# Mutating a minibinder against an Actinoallomurus DUF6086 protein

The target is a DUF6086 family protein from Actinoallomurus.

Target sequence: MIERASTGRQRSRVDRSFSGVGVVRVSCLFRVGEETVWAPSAEAGRLYVGMTKCLAAGGGRATGVRTVAEDVFEIDPQPFDALIEVAYKEYFTSTNRVYRSQLHGWLLTSLVLLARAGITVTPSTDEEREFVEDICEHAKAMPS

Starting binder sequence: SNILSIKSSKKEKDGITYTLYFRDKDGELWKATFKKKDTDRHVKIMENYMTEEMVAELKRRIKKLN

All structures and effects described here were predicted by computation, with designs judged at the binding interface, and none was measured.

## The strands facing the target

The first trial combined Y21L and E28N and left predicted affinity about level, so the starting design remained the running best. Tyr21, on the binder's second strand, had lain against target Val26, Leu29, Thr36, Ala39 and Ser144, hydrogen bonding to the Ser144 backbone. Leucine reached only Thr36, while Asn28 touched target Arg25 without glutamate's salt bridge. New contacts with target Phe18 may have offset these losses.

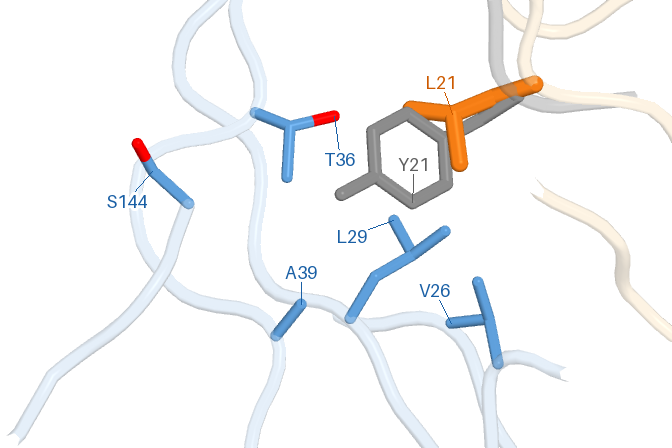
Y21L beside target Val26, Leu29, Thr36, Ala39 and Ser144, with the old side chain gray, the new one orange and target residues blue. In every panel, a dashed line is a polar contact in that particular model; the text counts only contacts that most of the models share.

With K7M and K35F, the modelled interaction hardly changed, and neither was kept. On the first strand, Met7 settled against target Glu35 and Thr36, which lysine had only grazed. Phe35, on the third strand, merely brushed target Val21.

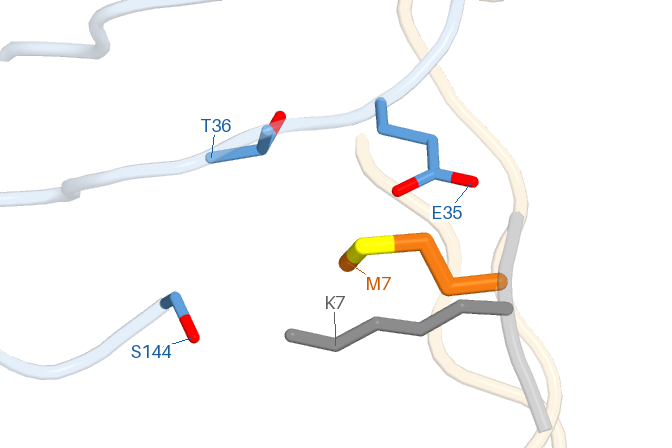
K7M with target Glu35, Thr36 and Ser144.

L29K and M46I finished roughly even with the running best in the prediction and were set aside. Binder Lys29 preserved the third strand's backbone hydrogen bond with target Val26. It exchanged contacts with target Leu29 and Asp71 for Ser27 and Val72, and hydrogen bonded to the Ser27 and Glu70 backbones. Ile46, in the first helix, reached target Phe18, but binder Arg23 lost its salt bridge to target Asp71. Gains and losses perhaps cancelled.

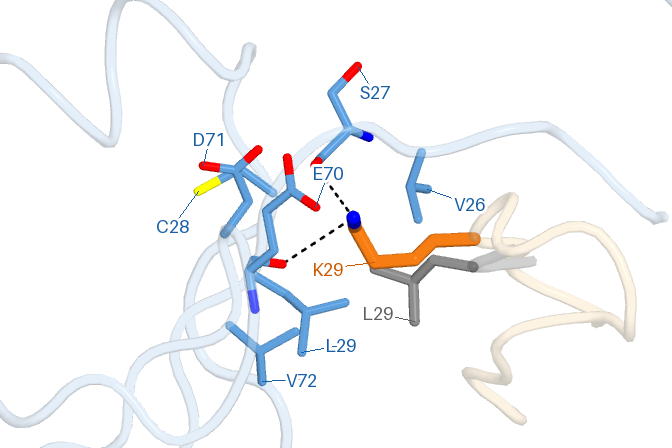
L29K among target Val26, Ser27, Cys28, Leu29, Glu70, Asp71 and Val72.

Predicted affinity fell with Y21S and T33H, which were discarded. His33 retained the backbone hydrogen bond to target Gly22, whereas little Ser21 only skimmed target Leu29 and Thr36. The vacated tyrosine site was the likelier cause, although the earlier leucine variant had tolerated losing much of that contact.

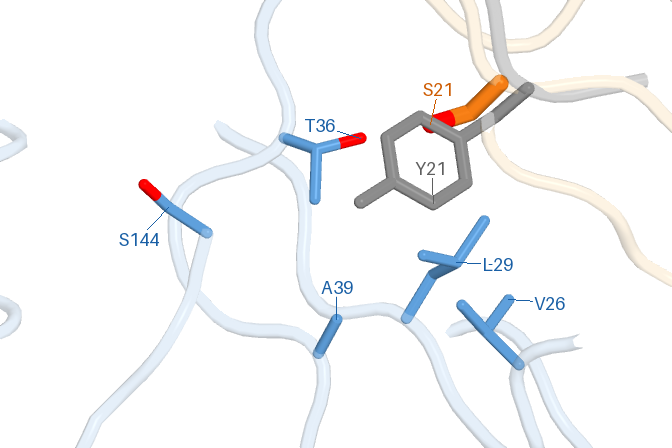
Y21S with target Val26, Leu29, Thr36, Ala39 and Ser144.

The calculation was largely indifferent to W30Y with Y49W, so the running best stood. On the third strand, Tyr30 held on to target Val23, Val24 and Arg25 but gave up tryptophan's reach to Ile2, Glu3 and Arg4. In the first helix, Trp49 lost tyrosine's contacts with target Ile2 and Arg4. The target's N-terminal residues therefore seemed dispensable.

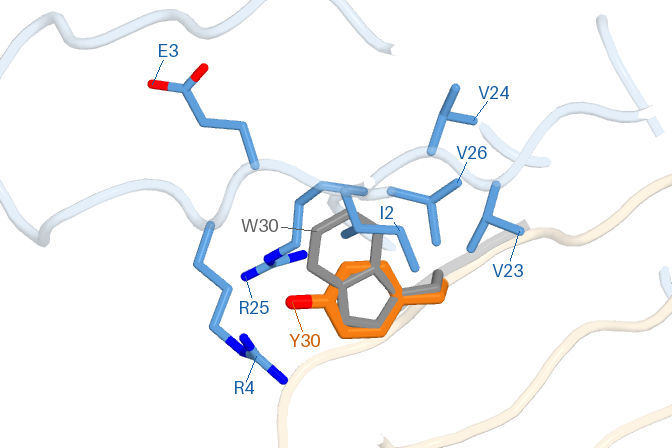
W30Y near target Ile2, Glu3, Arg4 and Val23 through Val26.

L4K and R23F made the modelled interaction much weaker and were rejected. Binder Leu4 had rested on target Leu29 and formed a backbone hydrogen bond with Arg31, while Arg23 had paired with target Asp71. Phenylalanine cannot supply that charge pairing, but the variant's position on the target was too uncertain to show what either new residue did.

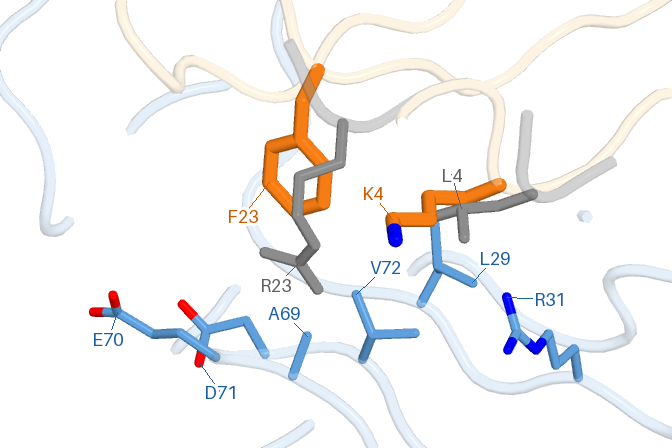
L4K and R23F with target Leu29, Arg31 and Ala69 through Val72.

## The third strand and the first helix

W30Y and K44S increased predicted affinity, and the pair became the running best. Tyr30 again lay along target Val23, Val24 and Arg25, this time also hydrogen bonding to Arg11, and binder Tyr49 gained contact with target Val23. Neither lysine nor serine at helix position 44 touched the target consistently. Since W30Y had brought no gain alongside Y49W, its benefit may have depended on keeping Tyr49, or K44S may have helped indirectly.

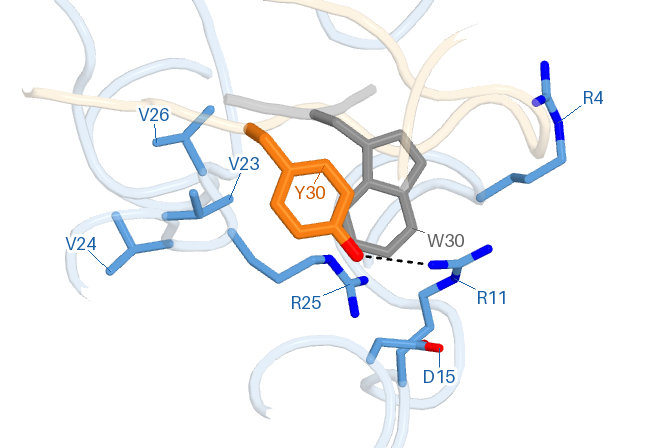
W30Y with target Arg4, Arg11, Asp15 and Val23 through Val26.

Adding D38N and R41L made little difference to predicted affinity, and they were not retained. In the running best, neither loop residue Asp38 nor helix residue Arg41 had a stable target contact. Asn38 only brushed target Ser19, Gly20 and Val21, and Leu41 grazed Ser19. Binder Ile45 did gain contact with target Val21, to no evident benefit.

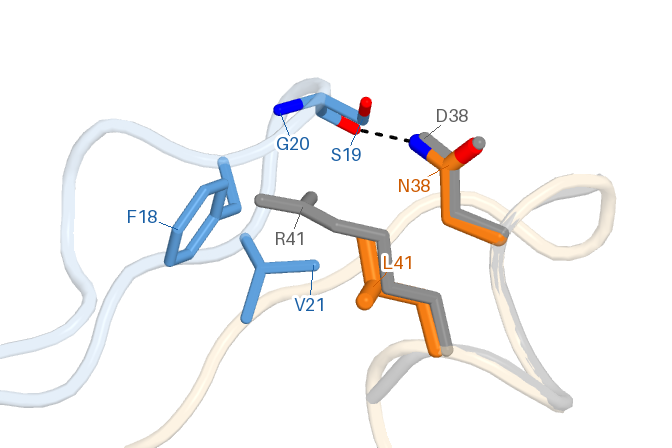
R41L and D38N near target Phe18 through Val21, with the old binder overlaid on the new pose.

R23I with the reversion Y30W came out far behind in the prediction and was dropped. Ile23 could not form the salt bridge to target Asp71 and scarcely reached Val72. Trp30 touched target Val14 but lacked the Arg11 hydrogen bond, and the contact between binder Tyr49 and target Val23 vanished. Both hydrophobic replacements of Arg23 had now accompanied large setbacks, suggesting that its polar side chain suited this site, though neither was tested alone.

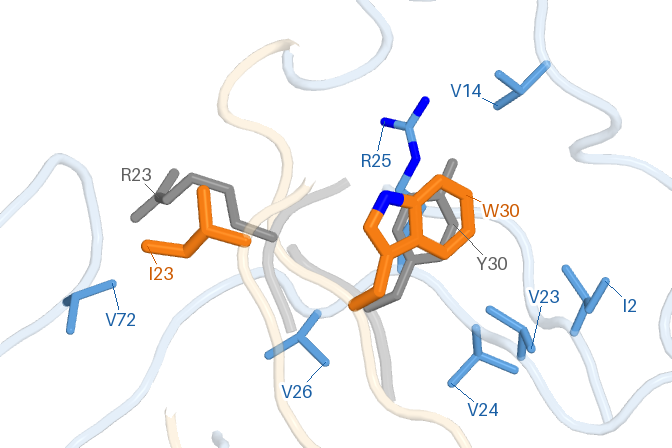
Y30W and R23I with target Ile2, Val14, Val23 through Val26, and Val72.

The helix mutations N48I and Y49Q decreased predicted affinity and were left behind. Position 48 stayed out of steady contact, while Gln49 made only glancing contact with target Arg16 and Val23. A flexible amide probably covered the nonpolar valine less well than the tyrosine ring had.

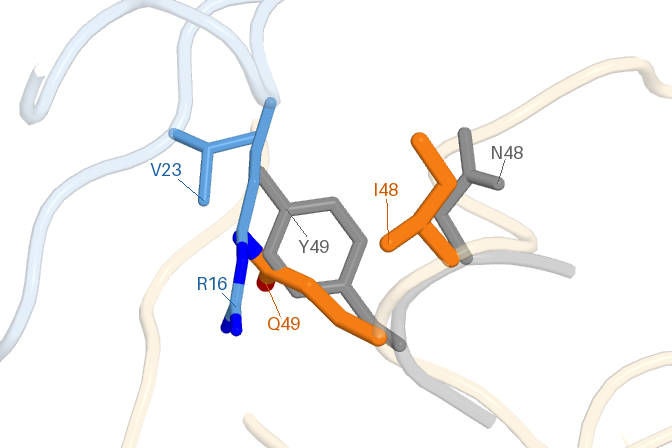
Y49Q and N48I near target Arg16 and Val23, with the old binder overlaid on the new pose.

## The first and second strands

The calculation disfavored S5R with N48L, leaving the running best in place. Arg5 formed a salt bridge with target Glu35 and touched Glu34, but serine's hydrogen bond to Thr36 disappeared. Neighboring binder Leu4 also lost both its contact with target Leu29 and its backbone bond to Arg31. With Leu48 making no regular contact, a plausible reading is that the long arginine unsettled the first strand.

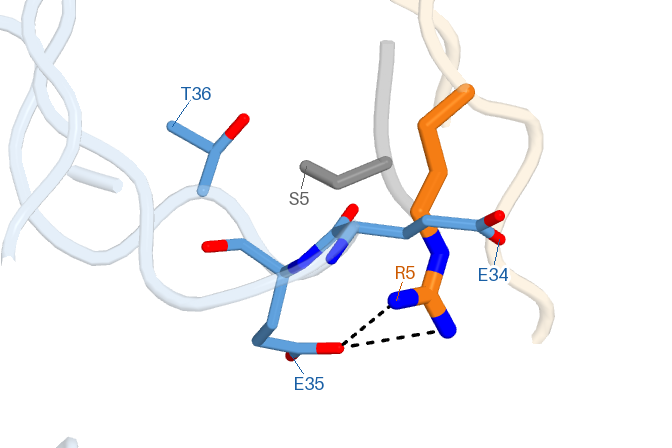
S5R beside target Glu34, Glu35 and Thr36.

L4K returned, now with F22L, and the modelled interaction got weaker, so neither was adopted. Lys4 preserved leucine's contacts with target Leu29 and Arg31, though it placed a positive charge near an arginine. Leu22 lost phenylalanine's faint touch on target Val23, and binder Tyr49 also left that valine. These modest changes did not reveal which mutation was responsible.

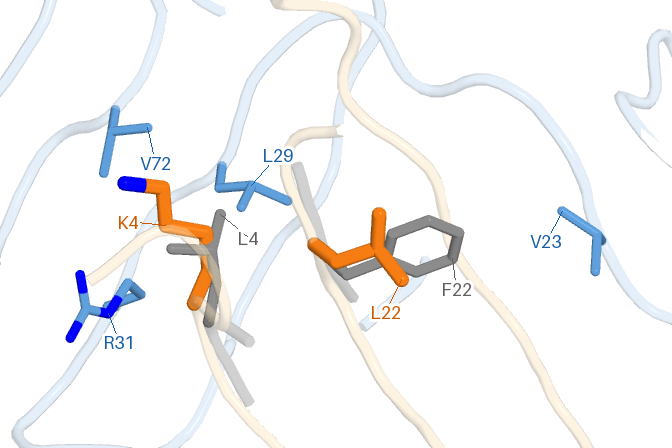
L4K and F22L with target Val23, Leu29, Arg31 and Val72.

## Around the target's Val21

R41L and H42A, both in the first helix, raised predicted affinity and were carried into a new running best. Arg41 had lacked steady contact and His42 had only skimmed target Val21. Now Leu41 and Ala42 both sat against that valine, joined by binder Phe34 and Ile45, while binder Lys31 regained contact with target Val24. R41L had not helped alongside D38N, so shrinking position 42 may have let this nonpolar cluster close around the valine.

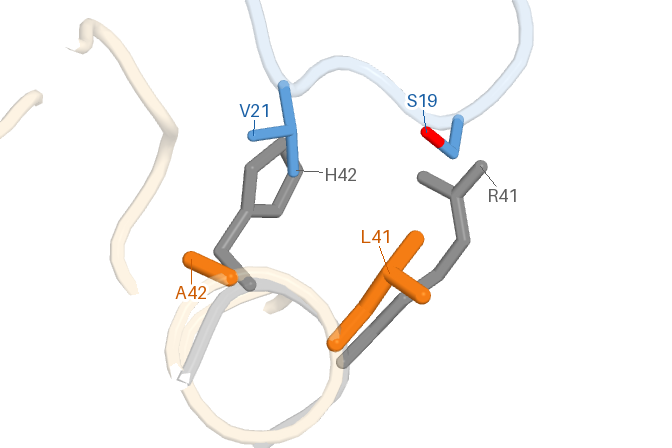
R41L and H42A near target Ser19 and Val21, with the old binder overlaid on the new pose.

Predicted affinity held about steady with I6L and T33L, which were not carried forward. Leu6, on the first strand, just reached target Glu34. Leu33 kept the hydrogen bond to target Gly22, as histidine had, consistent with a bond that uses only backbone atoms.

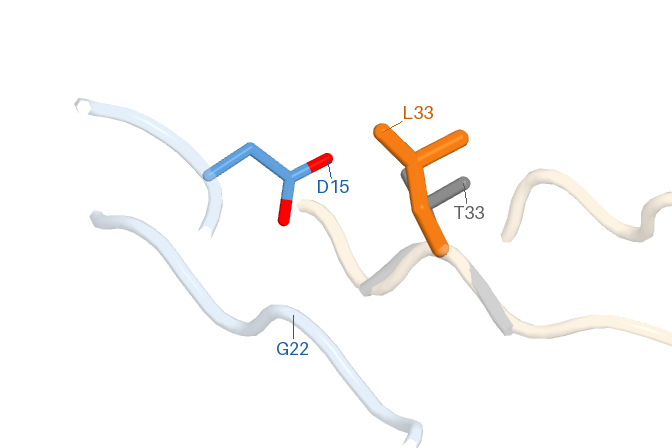
T33L with target Asp15 and Gly22.

L4Y and A32E came out behind in the prediction and were discarded. Tyr4 kept leucine's interactions and added side-chain contact with target Arg31 and Val72. On the third strand, Glu32 pressed against target Val21 and Val23, where alanine had only brushed Gly22 and Val23. Placing a carboxylate against valines may have cost more in lost hydration than the added contact repaid.

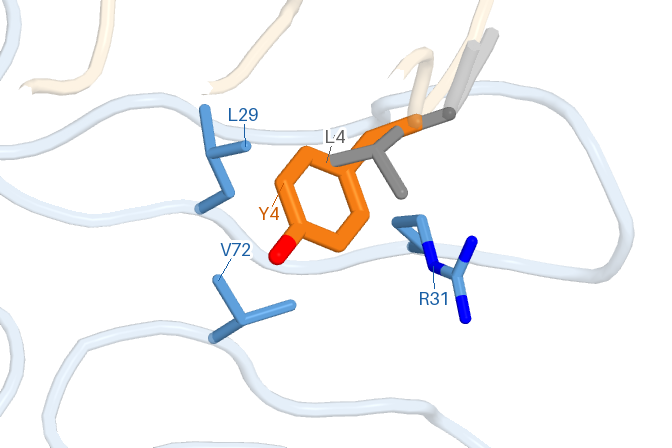
L4Y with target Leu29, Arg31 and Val72.

## The start of the third strand

Predicted affinity fell sharply with T19A and L29T, and both were rejected. Ala19, on the second strand, lost only a faint contact with target Ser144. Thr29 stayed paired with target Val26 but no longer reached target Leu29 or Asp71, and binder Arg23 traded its Asp71 salt bridge for a hydrogen bond to the Glu70 backbone. The earlier Lys29 variant had lost these contacts too but found several others, which the short threonine did not.

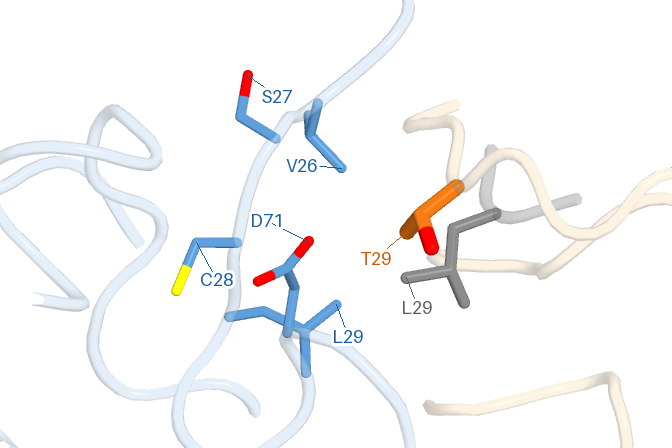
L29T among target Val26, Ser27, Cys28, Leu29 and Asp71.

E28L and A42L weakened the modelled interaction, and the running best stayed as it was. Leu28 touched target Arg25 without a salt bridge, a loss tolerated in the earlier asparagine variant. Leu42 still met target Val21, but binder Phe34 no longer did, hinting at crowding. The first strand also lost its Leu4 contact with target Leu29 and its Ser5 hydrogen bond to target Thr36.

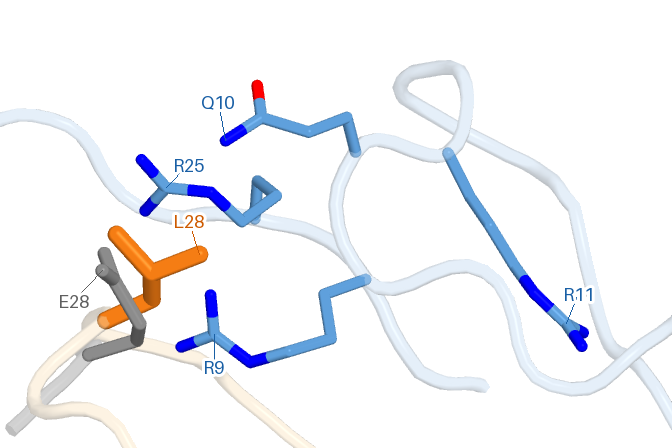
E28L with target Arg9, Gln10, Arg11 and Arg25.

## The whole interface

The best design overall carried W30Y, R41L, H42A and K44S. It came out far ahead of the start in the prediction, with a confidently modelled interface.

Final binder sequence: SNILSIKSSKKEKDGITYTLYFRDKDGELYKATFKKKDTDLAVSIMENYMTEEMVAELKRRIKKLN

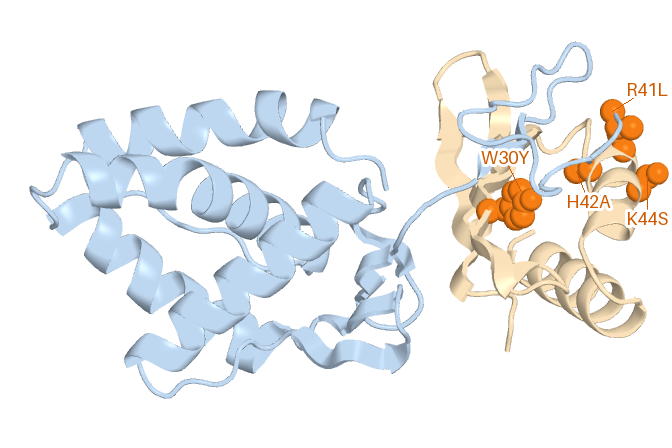
The final complex, with the target pale blue, the binder pale orange and side chains that differ from the start as orange spheres.

The predictions favor a binder whose third strand pairs through the backbone at positions 29, 31 and 33 with target Val26, Val24 and Gly22. Beside it, they favor a nonpolar cluster of Phe34, Leu41, a small Ala42 and Ile45 around target Val21, with Tyr30 and Tyr49 covering target Val23. Tyr30's hydrogen bond to target Arg11 was absent from the final model, so it seems incidental.

Elsewhere, the favored design kept long side chains at 21 and 29, tyrosine and leucine, against target Val26 and Leu29. Leu4 lay against target Leu29 too, and small Ser5 bonded to target Thr36. Binder Arg23 and Glu28 matched the charges of target Asp71 and Arg25, although each salt bridge was lost in a variant that held level.

Because mutations came in pairs, the cautions remain inferences. The predictions argue against hydrophobic replacements of Arg23, short side chains at 21 or 29, glutamine at 49, bulk at 5 or 42, and charge at 32 beside the target's valines.